Sequence edits in a minibinder against gamma-glutamylcyclotransferase

The target was gamma-glutamylcyclotransferase from Gammaproteobacteria.

Target sequence: MSEAYLFVYGSLRRACAAPSHALIAEHCAFVATAHLNAQLFEIDGYPGAVASDDPRDRVTGELYRIHDEARLFATLDDYEECSARFVQPHEYRRAKRPVTAEDGRLLDAWTYLYNRPTAASRRIVSGDYLDPGPRP

Starting binder sequence (71 residues): MTLLEYMEKAAERNKLTPEEKKELEKKLPKKTKERIKEIENIKDIVFFGDIVFVLTESGEVFLLKAPGAGQ

A model of the two together, with the target as the first chain:
């Protein structure tokens, strides 16, 4: 209850082995692979997750325990362009959402949800950014 | 580690010709291209995987998304 968690579903995941992971590595500890009830879309070379009314919709990601909330979110909110210095509406919003860890835990975790229409975006039907399907 | 220090490490590890940089700029997300246009007095742009650094003449460093970046 008093612990804070982060859920990431794109290149911030350690499984993606991308340089951006360094933005979270010093402030968080990996807990487990986890799933968010959402649909995953390809936006413009980067993913966006949108909450779903269908409980079968799952986005695959990684759950982290946060040990330096202030420094983490100061960095990530700027990187995601949703901090106070960016004009609203923001493309992403940081929200706390229930996630299901594969280690059996149900936890509320902070995540960056896509905040714009997705009708023109390609859905990543696997729900996993590492299994994006064919690109047009 | 500061953004400047990270950028300097990235530049040492990922040296690109001006032509290679121009090709990578064409592939940047639309929002990243728009942000770069808004930044004044750019001294250098450093690409490193899914991120791009922009250094200004005043020493400010911006960290922006490149293709493959995510949440």
């Amino acid at each position: 209850m008093s612990e804070a968690y982060l859920f990431v579903y794109g290149s911030l995941r350690r499984a993606c082995a991308a340089p951006s992971h360094a933005l979270i590595a010093e402030h968080c500890a990996f807990v487990a692979t986890a799933h968010l009830n959402a649909q995953l879309f390809e936006i413009d070379g980067y993913p966006g997750a949108v909450a779903s009314d269908d409980p079968r919709d799952r986005v695959t990601g990684e759950l982290y325990r946060i040990h330096d909330e202030a420094r983490l979110f100061a960095t990530l909110d700027d990187y995601e362009e949703c901090s106070a210095r960016f004009v609203q509406p923001h493309e992403y919003r940081r929200a706390k959402r229930p996630v299901t860890a594969e280690d059996g835990r149900l936890l509320d975790a902070w995540t960056y949800l896509y905040n714009r229409p997705t009708a023109a975006s390609r859905r990543i039907v696997s729900g996993d950014y590492l299994d994006p399907g064919p690109r047009p | 580690m500061t953004l400047l220090e990270y950028m300097e490490k990235a530049a040492e590890r990922n040296k690109l010709t001006p032509e290679e940089k121009k090709e990578l700029e064409k592939k940047l997300p639309k929002k990243t291209k728009e942000r770069i246009k808004e930044i004044e007095n750019i001294k250098d742009i450093v690409f490193f995987g899914d991120i791009v650094f922009v250094l200004t003449e005043s020493g400010e460093v911006f960290l922006l998304k490149a293709p493959g970046a995510g949440q």

All structures and binding outcomes described here were computed, not measured.

(1) Judged against the starting design, which was the first template, L63A conferred essentially no change in predicted binding. In binder strand 3, L63 had packed against target L23 and Y79, whereas alanine only grazed Y79. The leucine's packing thus appeared dispensable, but the template was left unchanged.

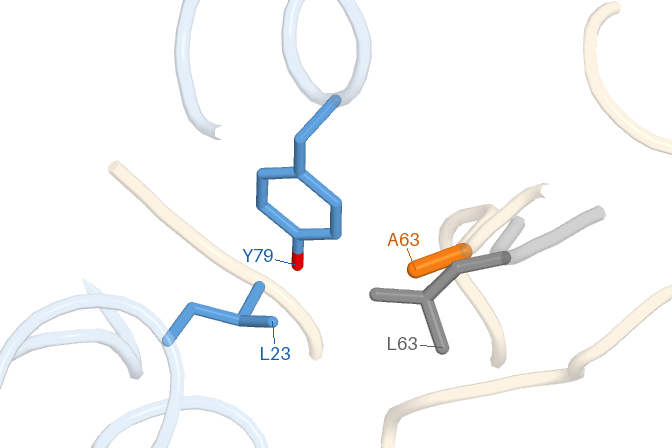
Binder edit L63A, with the old side chain in gray, the new one in orange, and target L23 and Y79 in blue. Only one of the repeated predictions is pictured each time, with dashes for its possible hydrogen bonds; the discussion ignores those that don't recur across predictions.

(2) The main finding for D50V was that it greatly weakened the predicted interaction. Binder loop residue D50 had hydrogen-bonded to target S11 and S20, including the S20 backbone, and rested against A18 and S20. The mutant could not be placed reliably on the target and was discarded. A valine side chain cannot accept hydrogen bonds, which probably made it a poor partner for the serines.

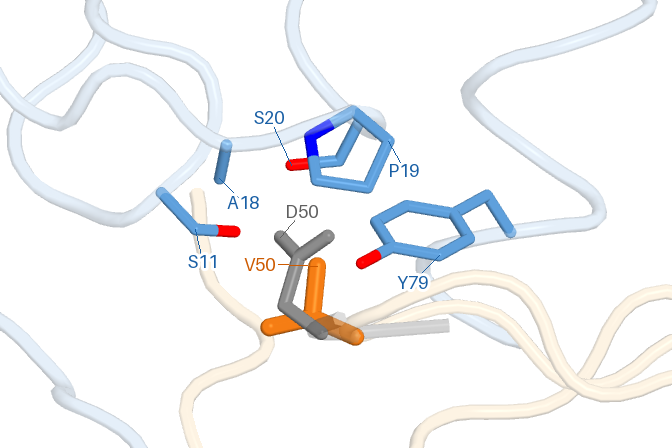
Binder edit D50V with target S11, A18, P19, S20 and Y79.

(3) When E34R was tried, modelled binding rose. Neither residue at this helix 3 position made a lasting contact with the target, and binder Q71 lost its packing on target E80, so the contacts did not explain the gain. This mutant became the template.

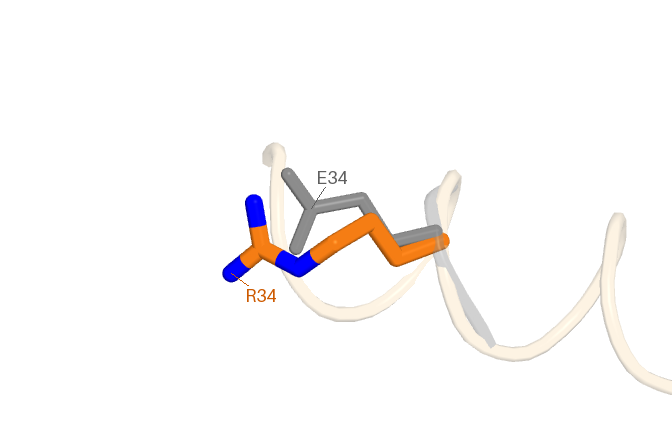
Binder edit E34R, with no target residue near enough to draw.

(4) The P67G mutant looked like an improvement in the predictions. Both proline and glycine in this binder loop only brushed target G45, but binder K65 gained packing against target Y46. The more flexible glycine may have let the neighboring chain settle against the target. The edit was carried forward.

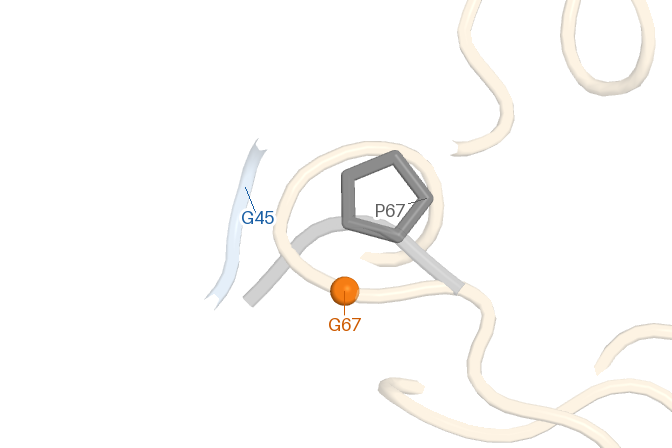
Binder edit P67G beside target G45.

(5) Relative to the template, Y6L, K22E, F48D and L63A together conferred improved predicted binding. In helix 1, L6 still packed on target A22 but lacked the tyrosine's hydrogen bond to the target P19 backbone. Binder D48 in strand 1 lay against target P19 as phenylalanine had, A63 only skimmed target L23 and Y79, and position 22 in helix 2 remained without stable contact. Binder I51 traded target P19 for L23, and the backbones of binder M1 and G68 gained hydrogen bonds to target E26 and Y129, respectively. No single edit could be credited, and all four entered the template.

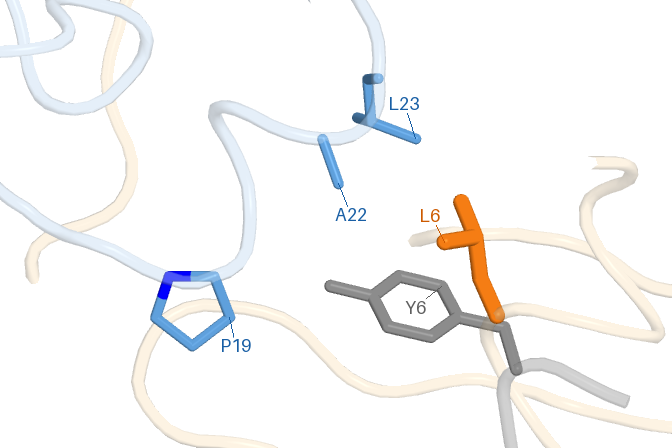
Binder edit Y6L with target P19, A22 and L23.

(6) The effect of L6Y with K31H was to weaken the predicted interaction greatly. In helix 3, K31 had packed on target Y46 and formed a salt bridge with E91; histidine instead hydrogen-bonded to target E81 and, through its own backbone, to D44. Binder Y6 packed on target A22 and L23 and bonded to the A22 backbone. Losing the long, charged lysine was a plausible cause, although the edits were not separated. Neither was kept.

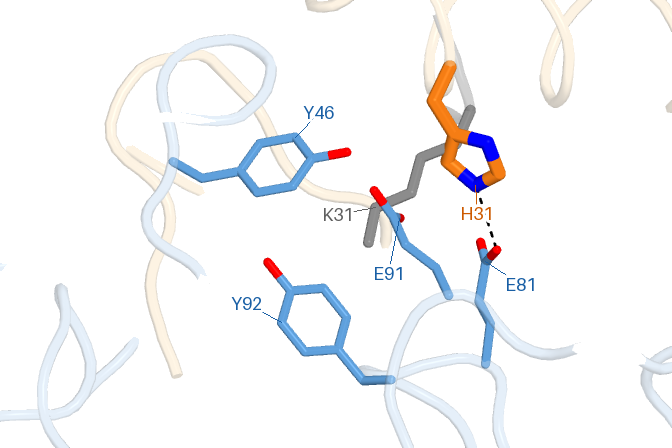
Binder edit K31H with target Y46, E81, E91 and Y92.

(7) When L3Y, D50I, F62W and G68H were tried together, modelled binding dropped. Binder I50 touched target S11 without the aspartate's hydrogen bonds, and loop residue H68 packed on target G45 but lost the glycine's backbone bonds to S11, G45 and Y129. Binder Y3 in helix 1 gained packing on target L23 and hydrogen bonds to D78 and the T75 and Y79 backbones, while W62 in strand 3 lay against target R85 and F86. The lost loop bonds may have outweighed these additions, and the template was retained.

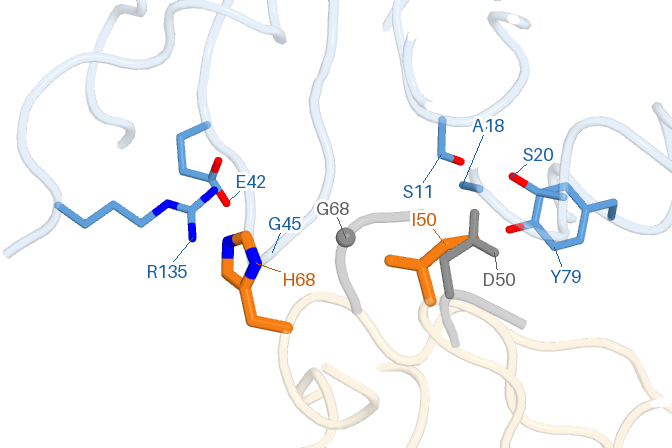
Binder edits D50I and G68H with target S11, A18, S20, E42, G45, Y79 and R135.

(8) The mutant carrying L16Q and E25L was predicted to be a step forward. Neither loop position 16 nor helix 2 position 25 engaged the target consistently, before or after. Binder K31 gained packing on target E91, while binder G68, G70 and Q71 lost backbone hydrogen bonds. These changes offered no clear explanation. Both edits joined the template.

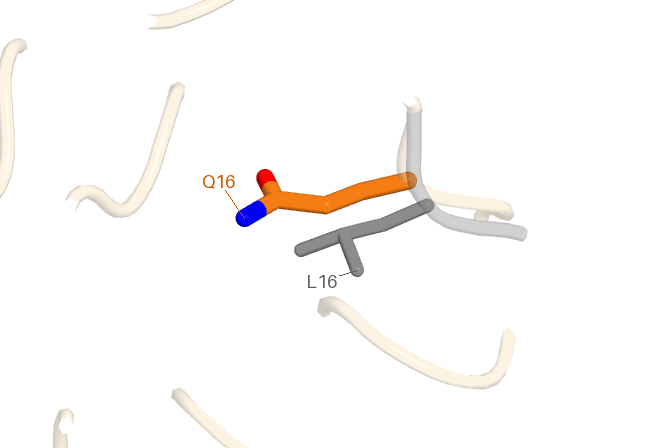
Binder edit L16Q, with no target residue close enough to show.

(9) Compared with the template, K65R conferred greatly diminished predicted binding. In strand 3, K65 had packed against target Y46 and Y79 and formed a salt bridge with E80. Arginine kept that bridge and added one to target E91, but exchanged Y46 for Y92. Binder P29 and K31 also left target Y46, and binder K30 lost its backbone bond to target D44. The bulkier guanidinium group probably disturbed this cluster, and the edit was rejected.

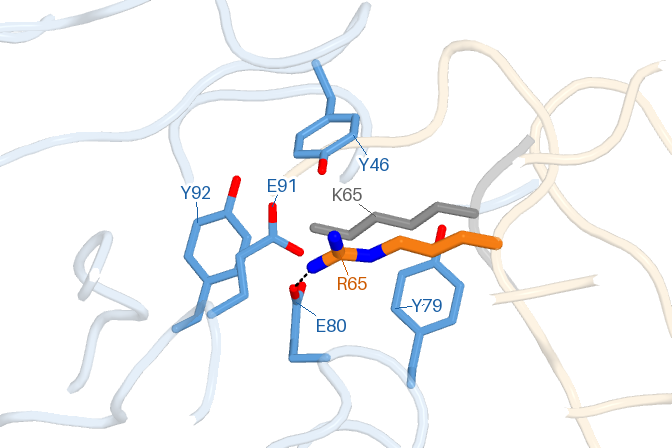
Binder edit K65R with target Y46, Y79, E80, E91 and Y92.

(10) The main result for M1I was a much weaker predicted interaction. The binder's N-terminal residue kept its backbone hydrogen bond to target E26 and gained packing there. Binder K65 lost contact with target Y46, but other contacts were gained, leaving the size of the decline unexplained. The template kept methionine.

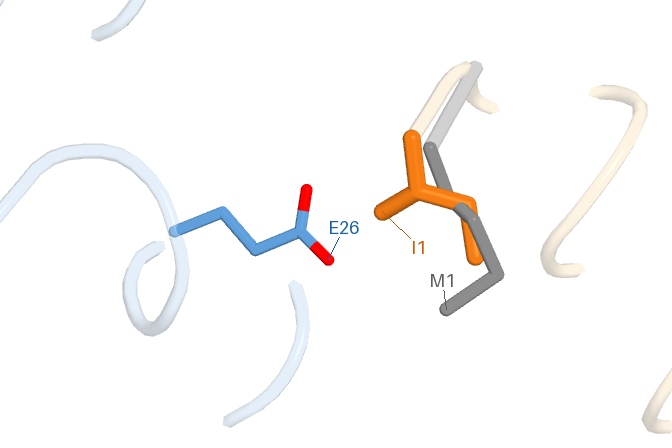
Binder edit M1I beside target E26.

(11) When K30R and K65R were combined, modelled binding fell sharply. In helix 3, R30 lost the backbone hydrogen bond to target D44. Binder R65 preserved the lysine's contacts this time, yet binder P29 and K31 again came away from target Y46. As K65R alone had been very unfavorable, the contribution of K30R could not be judged. Neither edit was adopted.

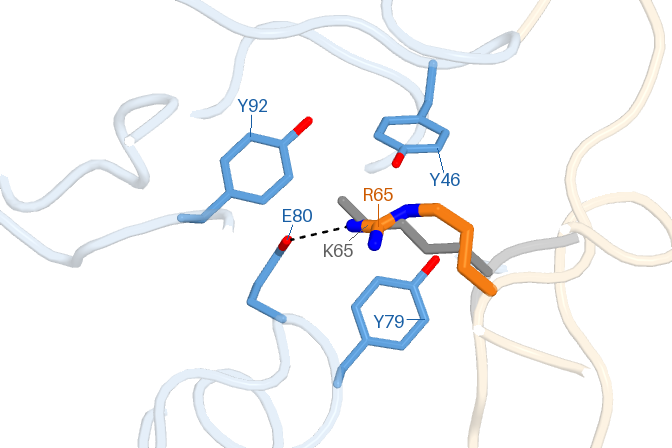
Binder edit K65R with target Y46, Y79, E80 and Y92.

(12) The mutant bearing L3V, R35I, L64G and K65R looked like a large step backward in the predictions. The binder shifted on the target, with R65 bridging to target E81 and E91 instead of E80, and binder residues 29 to 31 losing their hold on target D44 and Y46. In helix 3, I35 packed on target R85 and F86, while binder positions 3 and 64 remained marginal contacts. K65R may have sufficed for the decline, although glycine could also have destabilized strand 3. The mutant was set aside.

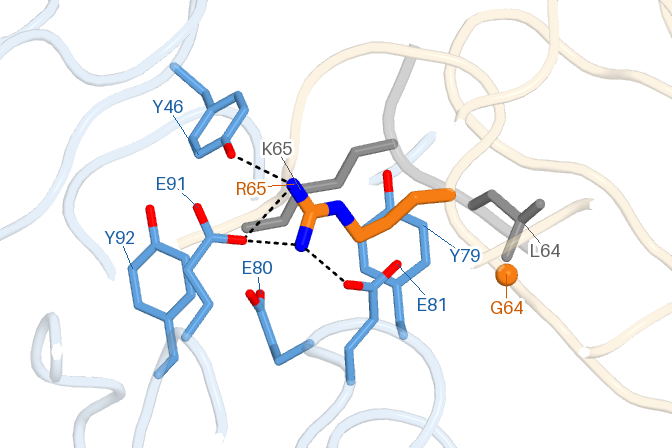
Binder edits K65R and L64G with target Y46, Y79, E80, E81, E91 and Y92.

(13) Judged against the template, E60M conferred much poorer predicted binding. In strand 3, E60 had formed a salt bridge with target R85, which methionine scarcely reached. This probably left R85 without a polar partner while it lay near the like-charged binder R35. A bridge gained between R35 and target E81 did not compensate, and E60 was retained.

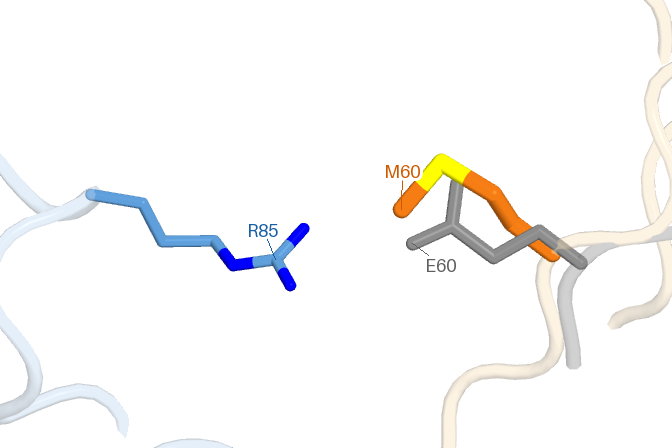
Binder edit E60M beside target R85.

(14) The net effect of E60Q with F62Q was to leave the predicted interaction about the same. The salt bridge to target R85 was again lost, and binder R35 again paired with target E81. Here, however, binder Q62 hydrogen-bonded to R85, which phenylalanine had only grazed, suggesting that a nearby polar group could stand in for E60. The template was not changed.

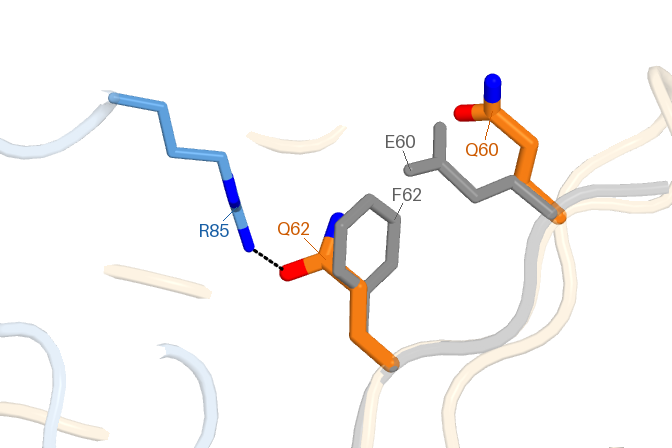
Binder edits F62Q and E60Q beside target R85.

(15) When K31L and D50N were tried together, modelled binding dropped steeply. No dependable binding arrangement emerged, so new contacts could not be assigned. Leucine could not reproduce the salt bridge from binder K31 to target E91, and asparagine removed the charge facing target S11 and S20. Either loss might have been responsible, and both edits were discarded.

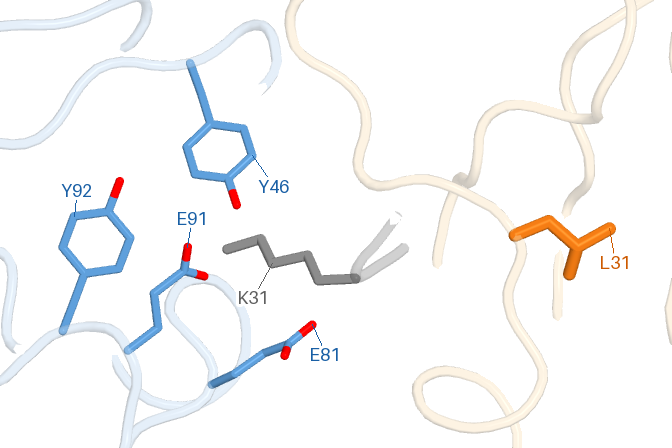
Binder edit K31L, overlaid on the earlier design's pose, with target Y46, E81, E91 and Y92.

(16) The mutant combining T2S, L6R, I51L and A63L was predicted to be a major setback. Binder R6 exchanged packing on target A22 for a salt bridge with E26, and binder position 2 still made no persistent contact. In strand 2, L51 kept target Y79 but moved from L23 to P19 and S20, while binder L63 regained target L23 and Y79. Binder R35, E60 and K65 lost their respective contacts with target F86, R85 and Y46. Repacking may have disturbed these other sites, but no edit was isolated and none was kept.

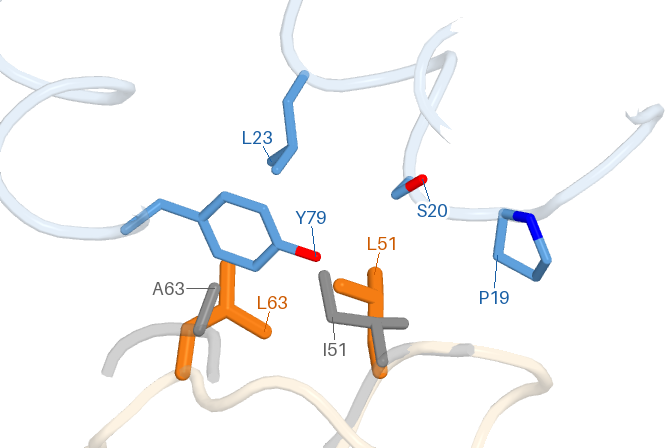
Binder edits I51L and A63L with target P19, S20, L23 and Y79.

(17) Relative to the template, K65F conferred greatly reduced predicted binding. Phenylalanine still packed on target Y46 and Y79 but could not form the salt bridge with E80. As with arginine, binder P29 and K30 lost their contacts with target Y46 and D44. The site therefore seemed to need both the charge and the slender shape of lysine, which was retained.

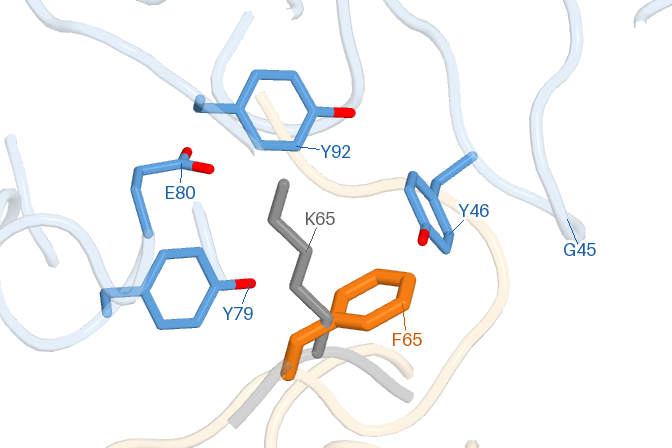
Binder edit K65F with target G45, Y46, Y79, E80 and Y92.

The best design overall was mutant 8, which carried Y6L, L16Q, K22E, E25L, E34R, F48D, L63A and P67G. It was predicted to bind far better than the starting design, and its interface was modelled with confidence.

Final binder sequence: MTLLELMEKAAERNKQTPEEKEELLKKLPKKTKRRIKEIENIKDIVFDGDIVFVLTESGEVFALKAGGAGQ

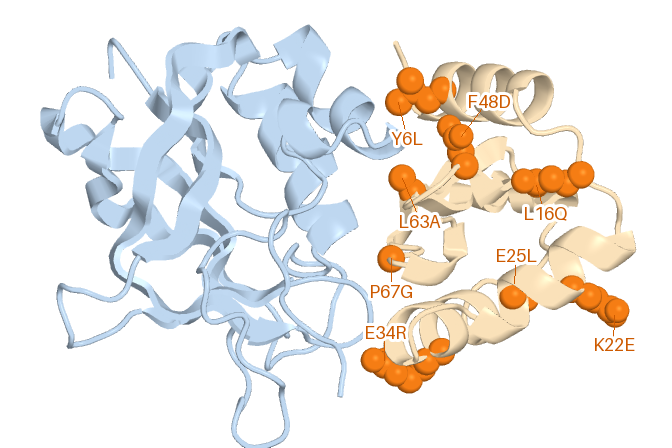
The whole final complex, with the target in pale blue, the binder in pale orange, and side chains that differ from the start as orange spheres.

Taken together, the predictions favored lysine at binder position 65, lying against target Y46 and Y79 and paired with E80, and aspartate at binder position 50, bonded to target S11 and S20. They also favored a polar partner for target R85, supplied by binder E60 or apparently by Q62. Contacts from binder P29, K30 and K31 to target D44, Y46 and E91 were often lost in poor mutants, although these positions were never edited alone. The best design also placed aliphatic binder L6 and I51 against target A22, L23 and Y79, with glycines at binder positions 67 and 68 beside target G45.

The predictions disfavored arginine or phenylalanine at binder position 65, branched hydrophobic residues at 50, methionine at 60 and, for unclear reasons, isoleucine at 1. Added contacts did not reliably help. The favored designs preserved the polar anchors and the packing around target Y46 while varying positions at the edge of the interface or away from it.